How does an antibody grip a surface where oily side chains, charged groups and the backbone of a strand lie side by side? Each calls for a different partner, and polar groups that give up their water need something in return. That is the problem posed by this site on an antibiotic biosynthesis monooxygenase from Nocardia.

Target sequence: MTNLVVVARVSATPADADELERRLRLLSDASKTEPGCLEYEVFRSSEHPERFVSIEKYTDADAFAAHRETEHFHSIGLAQVIPMLATRDIQVYPADSRLG

Starting antibody Fv: VH: EVQLQQSGAELVRAGSSVKMSCKASGYTFTASYMNWVKQRPGQGLEWIGYISPKFGKTKYNEKFKGKTTLTVDKSSSTAYMQLRSLTSEDSAVYFCARDTGKGWFAILDYWGQGTTLTVSS VL: DIQMTQTTSSLSASLGDRVTISCRASQDLFGLVNWYQQKPDGTVSLLIYYSSKLASGVPSRFSGSGSGTDYSLTISNLEQEDIATYFCQQSPQLPPTFGGGTKLEIK

The predicted pose of the binder on its target:
Amino acid sequence: MTNLVVVARVSATPADADELERRLRLLSDASKTEPGCLEYEVFRSSEHPERFVSIEKYTDADAFAAHRETEHFHSIGLAQVIPMLATRDIQVYPADSRLG
Amino acid sequence: EVQLQQSGAELVRAGSSVKMSCKASGYTFTASYMNWVKQRPGQGLEWIGYISPKFGKTKYNEKFKGKTTLTVDKSSSTAYMQLRSLTSEDSAVYFCARDTGKGWFAILDYWGQGTTLTVSS
Amino acid sequence: DIQMTQTTSSLSASLGDRVTISCRASQDLFGLVNWYQQKPDGTVSLLIYYSSKLASGVPSRFSGSGSGTDYSLTISNLEQEDIATYFCQQSPQLPPTFGGGTKLEIK
């Protein structure tokens, strides 16, 4: 089975940037409790502080599907994060061993 | 009941511009991204881009950058798409389509009836 | 961009038949595939999202399945109103891309 990587590029308005960071942190902390979530890190752009990237890794497609069914995905992800996003660009890749 | 009502068919000359509309009703217009999709006969469907009506921010398919401009008017719950420098390749049916809002990924749950654009030389 | 291929552009079947429409991707989609129906009058509606979940109001005779690069839409017990063109669409990467469509006709 191939691990998968999610790269989520999201932004808020400048006024909402600090709040988006707080909500993304809550989602990250909860997601790390999932047995199928191998990595979850959130980065804030230093040059464009309203822009964020989360880099996530799951054991397989079933683990990512399970992530989307969790209570924290619905209560934090869908209810709190998604409504405040000015833009979003989500890319899912196989996390193949081909580095370099 | 969610409805997306698009403006009527357009016949325009090559080299000109056109602006078509998509009026939304039956939901909170600012709660969902509005997408635009092109359908040419025999070419299938192509995603053009989206606009966030709440924030006015856009994301474009690279193929359509420079060709298209997406805007909204929140007060009338209407999304607009302008196409510039028209050629025969722009002759197509254009759909607006709502993102479901049920996740991070593009899932287009309601579509307008389509606007047919014919570009004459 | 992820390329989506529906090799069958046209399909004929009889009322009551079980029909399967296939879609293949140029890379793993991780189950993130949607299916749309376009009626002859041009009306488009969502049928299936996340490979196998039925959209609101869609009859249970529609189902979706697949994994990796291969996905399918199945219509059990084909009805007259199912005359349409069916498109798959990938979600895991921007831009979302569509298959070329499969036109379903009743014999």

All structures here are generated by computer, and all effects on binding are predicted from them, with nothing measured. Numbering runs sequentially along each chain. Antibody residues are marked heavy or light, and the rest belong to the target. Each step makes its swaps on the incumbent, the best design so far.

Q: How should heavy Y33G/F55M rank against the starting design in predicted binding?

A: Far below it. Heavy Tyr33, in CDR-H1, hydrogen-bonds to the Leu85 backbone and rests against Arg88. Heavy Phe55, in CDR-H2, covers Thr13, Met84, Leu85 and Ala86. With both rings gone, the model cannot place the antibody reliably, and either swap could be responsible.

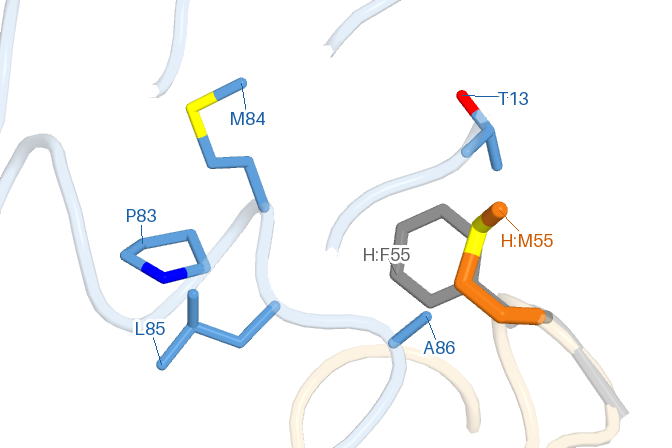
Heavy F55M, overlaid on the earlier pose near Thr13 and Pro83 to Ala86, with the old side chain gray, the new one orange and target residues blue. Only one of the repeated predictions is pictured each time, with dashes for its possible hydrogen bonds; the text counts only contacts that most of the models share.

Q: Does modelled binding get better or worse with light F30Y?

A: Worse, most likely. Light Phe30, in CDR-L1, nestles among Leu4, Ala61, Val92, Tyr93 and Pro94. Tyrosine lets go of Tyr93 and Pro94, and light Gln93 also loses touch with Tyr93. The added hydroxyl probably fits poorly in this largely nonpolar patch.

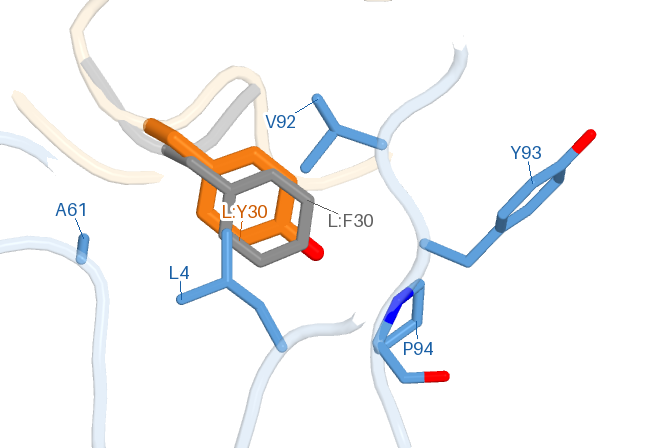
Light F30Y beside Leu4, Ala61, Val92, Tyr93 and Pro94.

Q: What does heavy F55S do to predicted affinity?

A: It lowers it sharply. No dependable pose emerges, and this time the swap stands alone. A small, polar serine presumably cannot replace the broad face that phenylalanine lays over Thr13 and Met84 to Ala86.

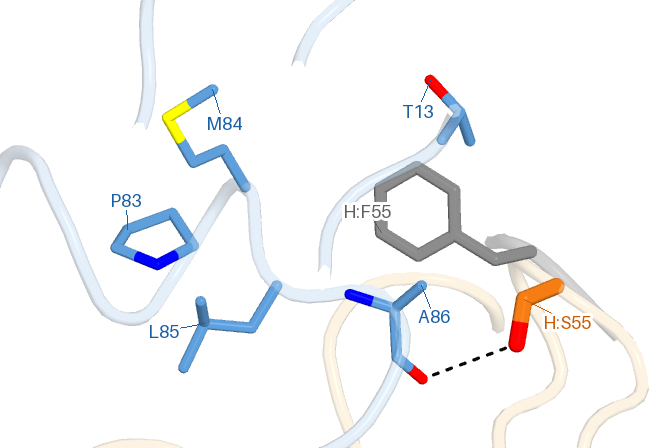
Heavy F55S near Thr13, Met84, Leu85 and Ala86.

Q: Is the computed effect of heavy G103S on affinity positive, negative or null?

A: Positive, and this variant becomes the incumbent. The CDR-H3 position keeps its backbone hydrogen bond to Arg88. Next door, heavy Trp104 gains its own backbone bond to Arg88 and a contact with Gly77, although light Gln93 slips off Tyr93. Serine is less flexible than glycine and may steady the loop in a useful shape.

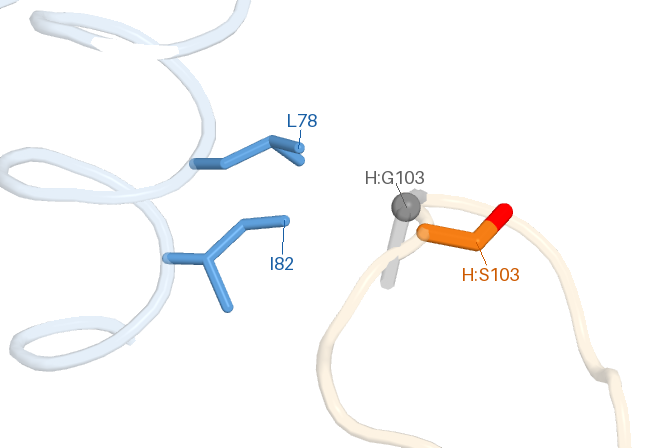
Heavy G103S near Leu78 and Ile82.

Q: What binding outcome is expected for heavy S103R?

A: Likely much impaired relative to the incumbent. The backbone bond to Arg88 survives, but heavy Trp104 no longer reaches Gly77. A long, positive side chain may be hard to house so close to Leu78, Ile82 and the positive Arg88.

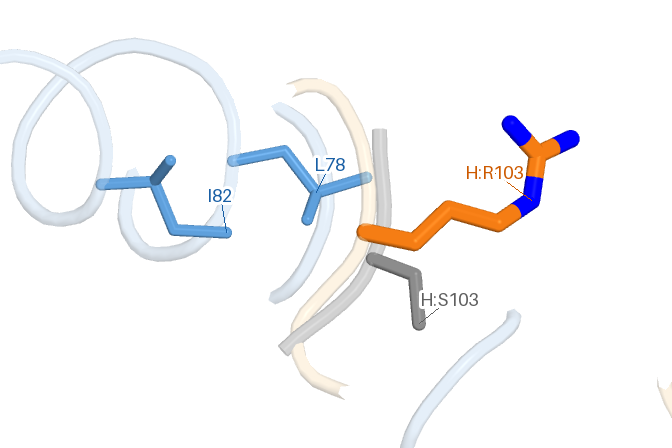
Heavy S103R near Leu78 and Ile82.

Q: Where should heavy Y50W rank in predicted binding?

A: Below the incumbent. Heavy Tyr50, in CDR-H2, hydrogen-bonds to the Arg88 backbone. Tryptophan only grazes Ala86, Thr87 and Arg88, and heavy Trp104 loses its bond to Arg88 too. The larger ring seems a poor trade for a well-placed hydroxyl.

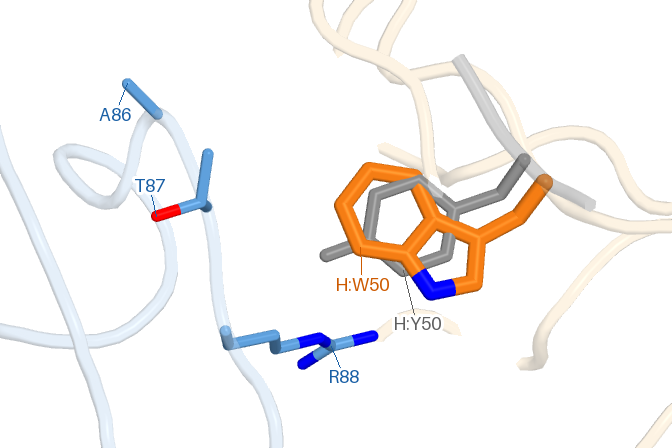
Heavy Y50W beside Ala86, Thr87 and Arg88.

Q: Is binding predicted to get better or worse with heavy S103Q?

A: Worse, most likely. The backbone bond to Arg88 remains and the other contacts hold, so they do not explain the decline. Since neutral glutamine and charged arginine both trail serine, limited room is a plausible reason.

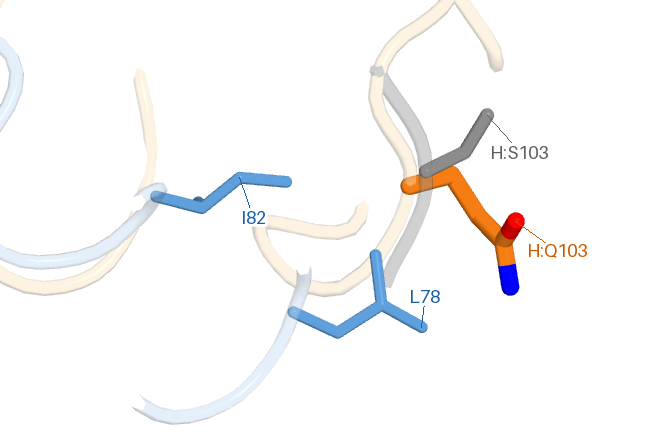
Heavy S103Q near Leu78 and Ile82.

Q: What does heavy F55K/D99L do to modelled affinity?

A: It lowers it greatly, leaving no trustworthy pose. Lysine puts a charge where heavy Phe55 lay on Met84 and Leu85, while leucine cannot form the salt bridge from heavy Asp99, in CDR-H3, to Arg88. Both changes look costly, but their shares cannot be separated.

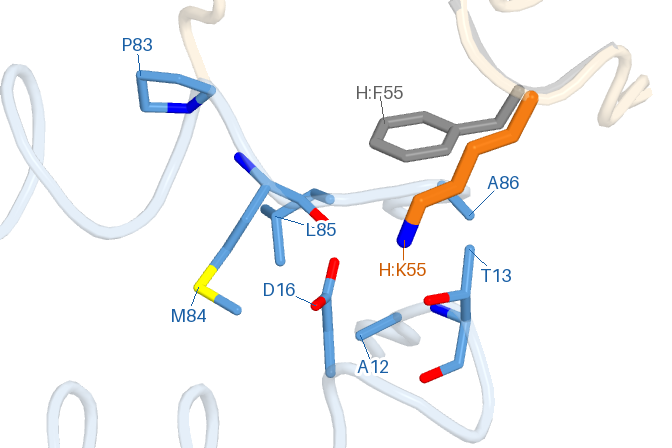
Heavy F55K, overlaid on the earlier pose near Thr13, Asp16 and Pro83 to Ala86.

Q: Is the predicted effect of light Y50H/K53F on affinity positive, negative or null?

A: About null, so the incumbent stays. In CDR-L2, light Tyr50 brushes Arg68 and light Lys53 forms a salt bridge with Glu69, but neither replacement keeps a lasting contact. Heavy Lys59 picks up Thr87, and light Phe30 drops Ala61. The bridge appears dispensable, perhaps because water competes well for these charges.

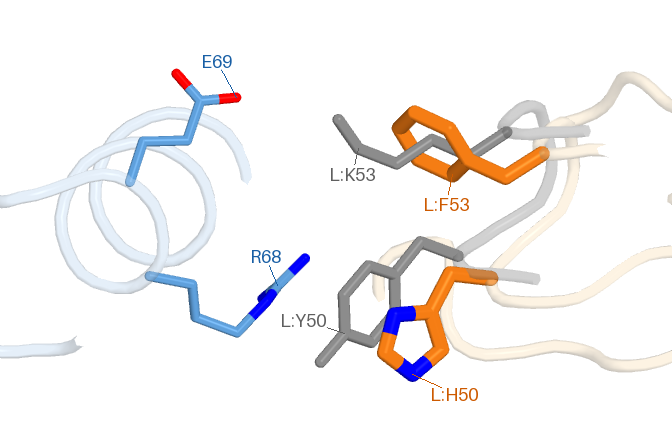
Light Y50H/K53F near Arg68 and Glu69.

Q: What is the expected binding outcome of heavy W104F?

A: Likely improved, and the swap joins G103S in the incumbent. Like tryptophan, phenylalanine sits in the hydrophobic pocket of Phe73, Gly77, Val81, Ile82, Leu85 and Ile90, with its backbone bonded to Arg88. Unchanged contacts cannot account for the gain, though a smaller ring without a polar NH may fit more comfortably.

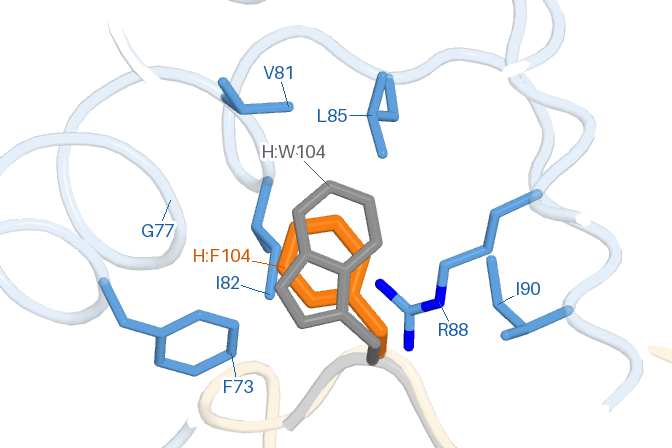
Heavy W104F among Phe73, Gly77, Val81, Ile82, Leu85, Arg88 and Ile90.

Q: How should heavy S52A/D99T rank against the incumbent in computed binding?

A: Far below it, with the antibody's placement uncertain. Heavy Ser52, in CDR-H2, only skims Leu85 and Ala86, whereas heavy Asp99 pairs with Arg88. Losing that charge is the likelier cause, but neither swap is tested alone.

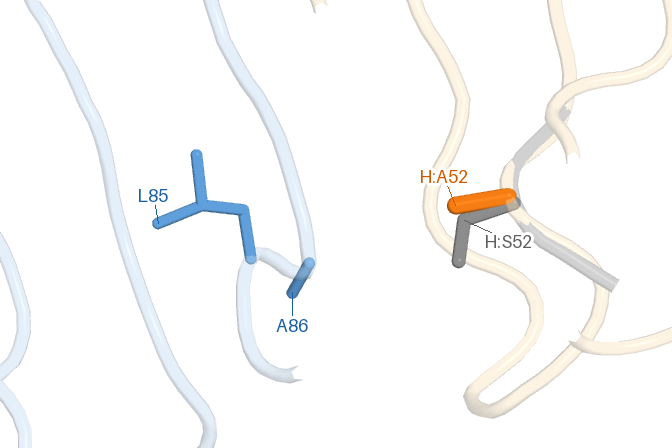
Heavy S52A, overlaid on the earlier pose near Leu85 and Ala86.

Q: Does light P92L make predicted binding better or worse?

A: Much worse, most likely. Light Pro92, in CDR-L3, touches Val92 and bonds to it backbone to backbone. Leucine keeps the touch but loses the bond. Hydrogen bonds from light Gln93 to Val92 and light Leu94 to Gln91 also vanish, and heavy Lys59 replaces heavy Lys57 against Thr87. Proline's rigidity probably aligns this loop with the target strand.

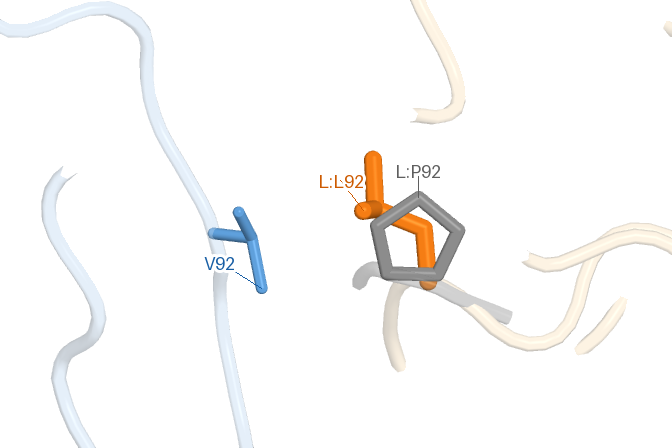
Light P92L beside Val92.

Q: What is heavy Y33R expected to do to affinity?

A: Lower it steeply. The model finds no convincing way to dock this variant. Heavy Tyr33 offered Arg88 an aromatic face and the Leu85 backbone a hydrogen bond. Arginine removes the ring and would probably repel Arg88.

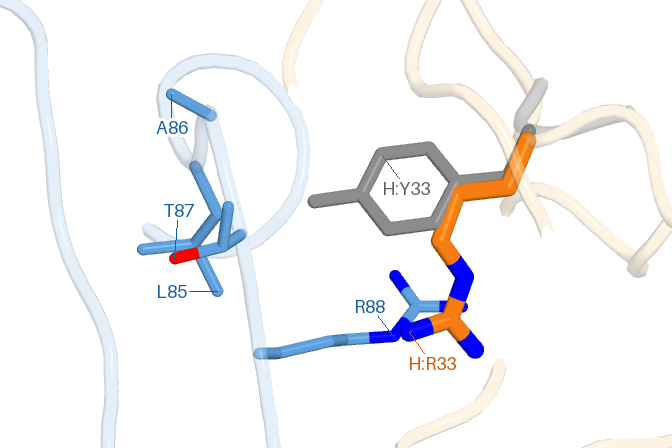
Heavy Y33R, overlaid on the earlier pose near Leu85 to Arg88.

Q: Is the modelled effect of light L32Y on affinity positive, negative or null?

A: Negative. Light Leu32, in CDR-L1, has only glancing contact with Phe64, Arg68 and Val92. Tyrosine presses on Phe64, and light Tyr50 gains a hydrogen bond to Arg68, but heavy Lys57 leaves Thr87 and the bridge from light Lys53 to Glu69 breaks. Since that bridge seemed expendable earlier, the cost may come from the bulkier ring nudging the interface.

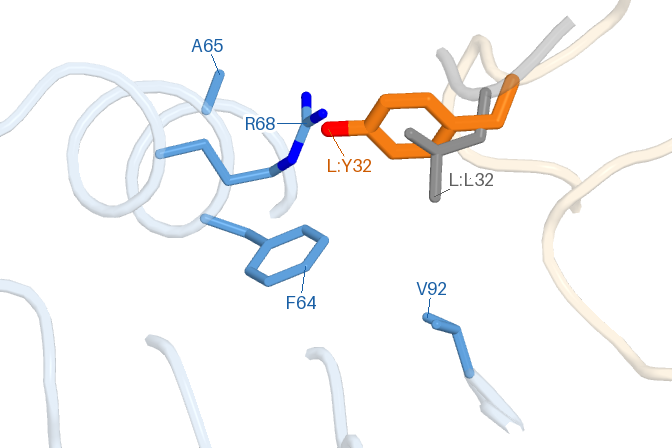
Light L32Y near Phe64, Ala65, Arg68 and Val92.

Q: What binding outcome is expected for heavy Y33F/K57S?

A: Likely improved, so both swaps enter the incumbent. Heavy Phe33 gives up the bond to Leu85 but still rests on Arg88, suggesting that the ring matters more than the hydroxyl. In CDR-H2, heavy Lys57 lay along Ala86 and Thr87, whereas serine touches Ala86 and hydrogen-bonds to its backbone. Heavy Lys54 also gains a bond to the Pro83 backbone. The benefit cannot be assigned to either swap alone.

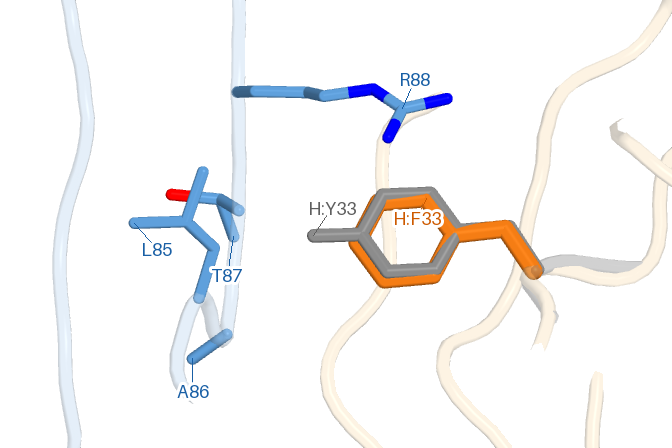
Heavy Y33F beside Leu85, Ala86, Thr87 and Arg88.

The best design overall carries heavy Y33F/K57S/G103S/W104F and an unchanged light chain. It is predicted to bind far better than the start, and its interface is modelled with confidence.

Final sequence: VH: EVQLQQSGAELVRAGSSVKMSCKASGYTFTASFMNWVKQRPGQGLEWIGYISPKFGSTKYNEKFKGKTTLTVDKSSSTAYMQLRSLTSEDSAVYFCARDTGKSFFAILDYWGQGTTLTVSS VL: DIQMTQTTSSLSASLGDRVTISCRASQDLFGLVNWYQQKPDGTVSLLIYYSSKLASGVPSRFSGSGSGTDYSLTISNLEQEDIATYFCQQSPQLPPTFGGGTKLEIK

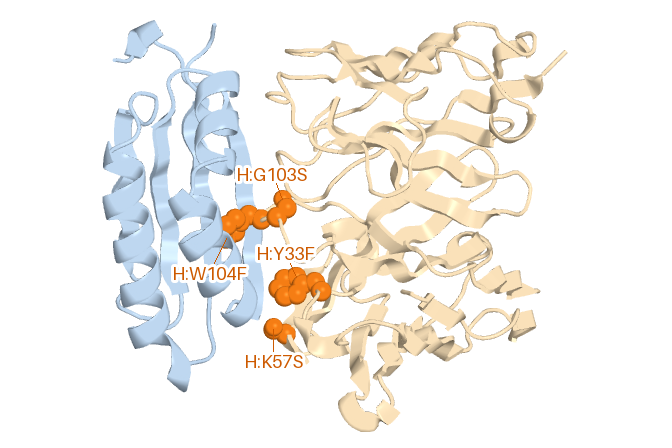
The final complex, with the target pale blue, the antibody pale orange and side chains that differ from the start as orange spheres.

What, then, does this target want? The predictions favor phenylalanine on its nonpolar patches: heavy 104 in the pocket between Phe73 and Ile90, heavy 55 over Met84 and Leu85, and light 30 by Leu4 and Pro94. Heavy Phe105, never varied, adds packing on Phe64, Ile90 and Val92.

Around Arg88, they favor an aromatic ring at heavy 33, tyrosine at heavy 50 and a small serine at heavy 103. Heavy Asp99 looks worth keeping, though it is only ever changed alongside another residue. Along the strand, they favor backbone hydrogen bonds, supported by light Pro92 and by heavy Ser57, the latter tested only with heavy Phe33.

They disfavor arginine at heavy 33, long side chains at heavy 103, giving up the ring at heavy 55 or the proline at light 92, and added bulk at heavy 50, light 30 or light 32. The CDR-L2 contacts with Arg68 and Glu69 appear to leave the most freedom.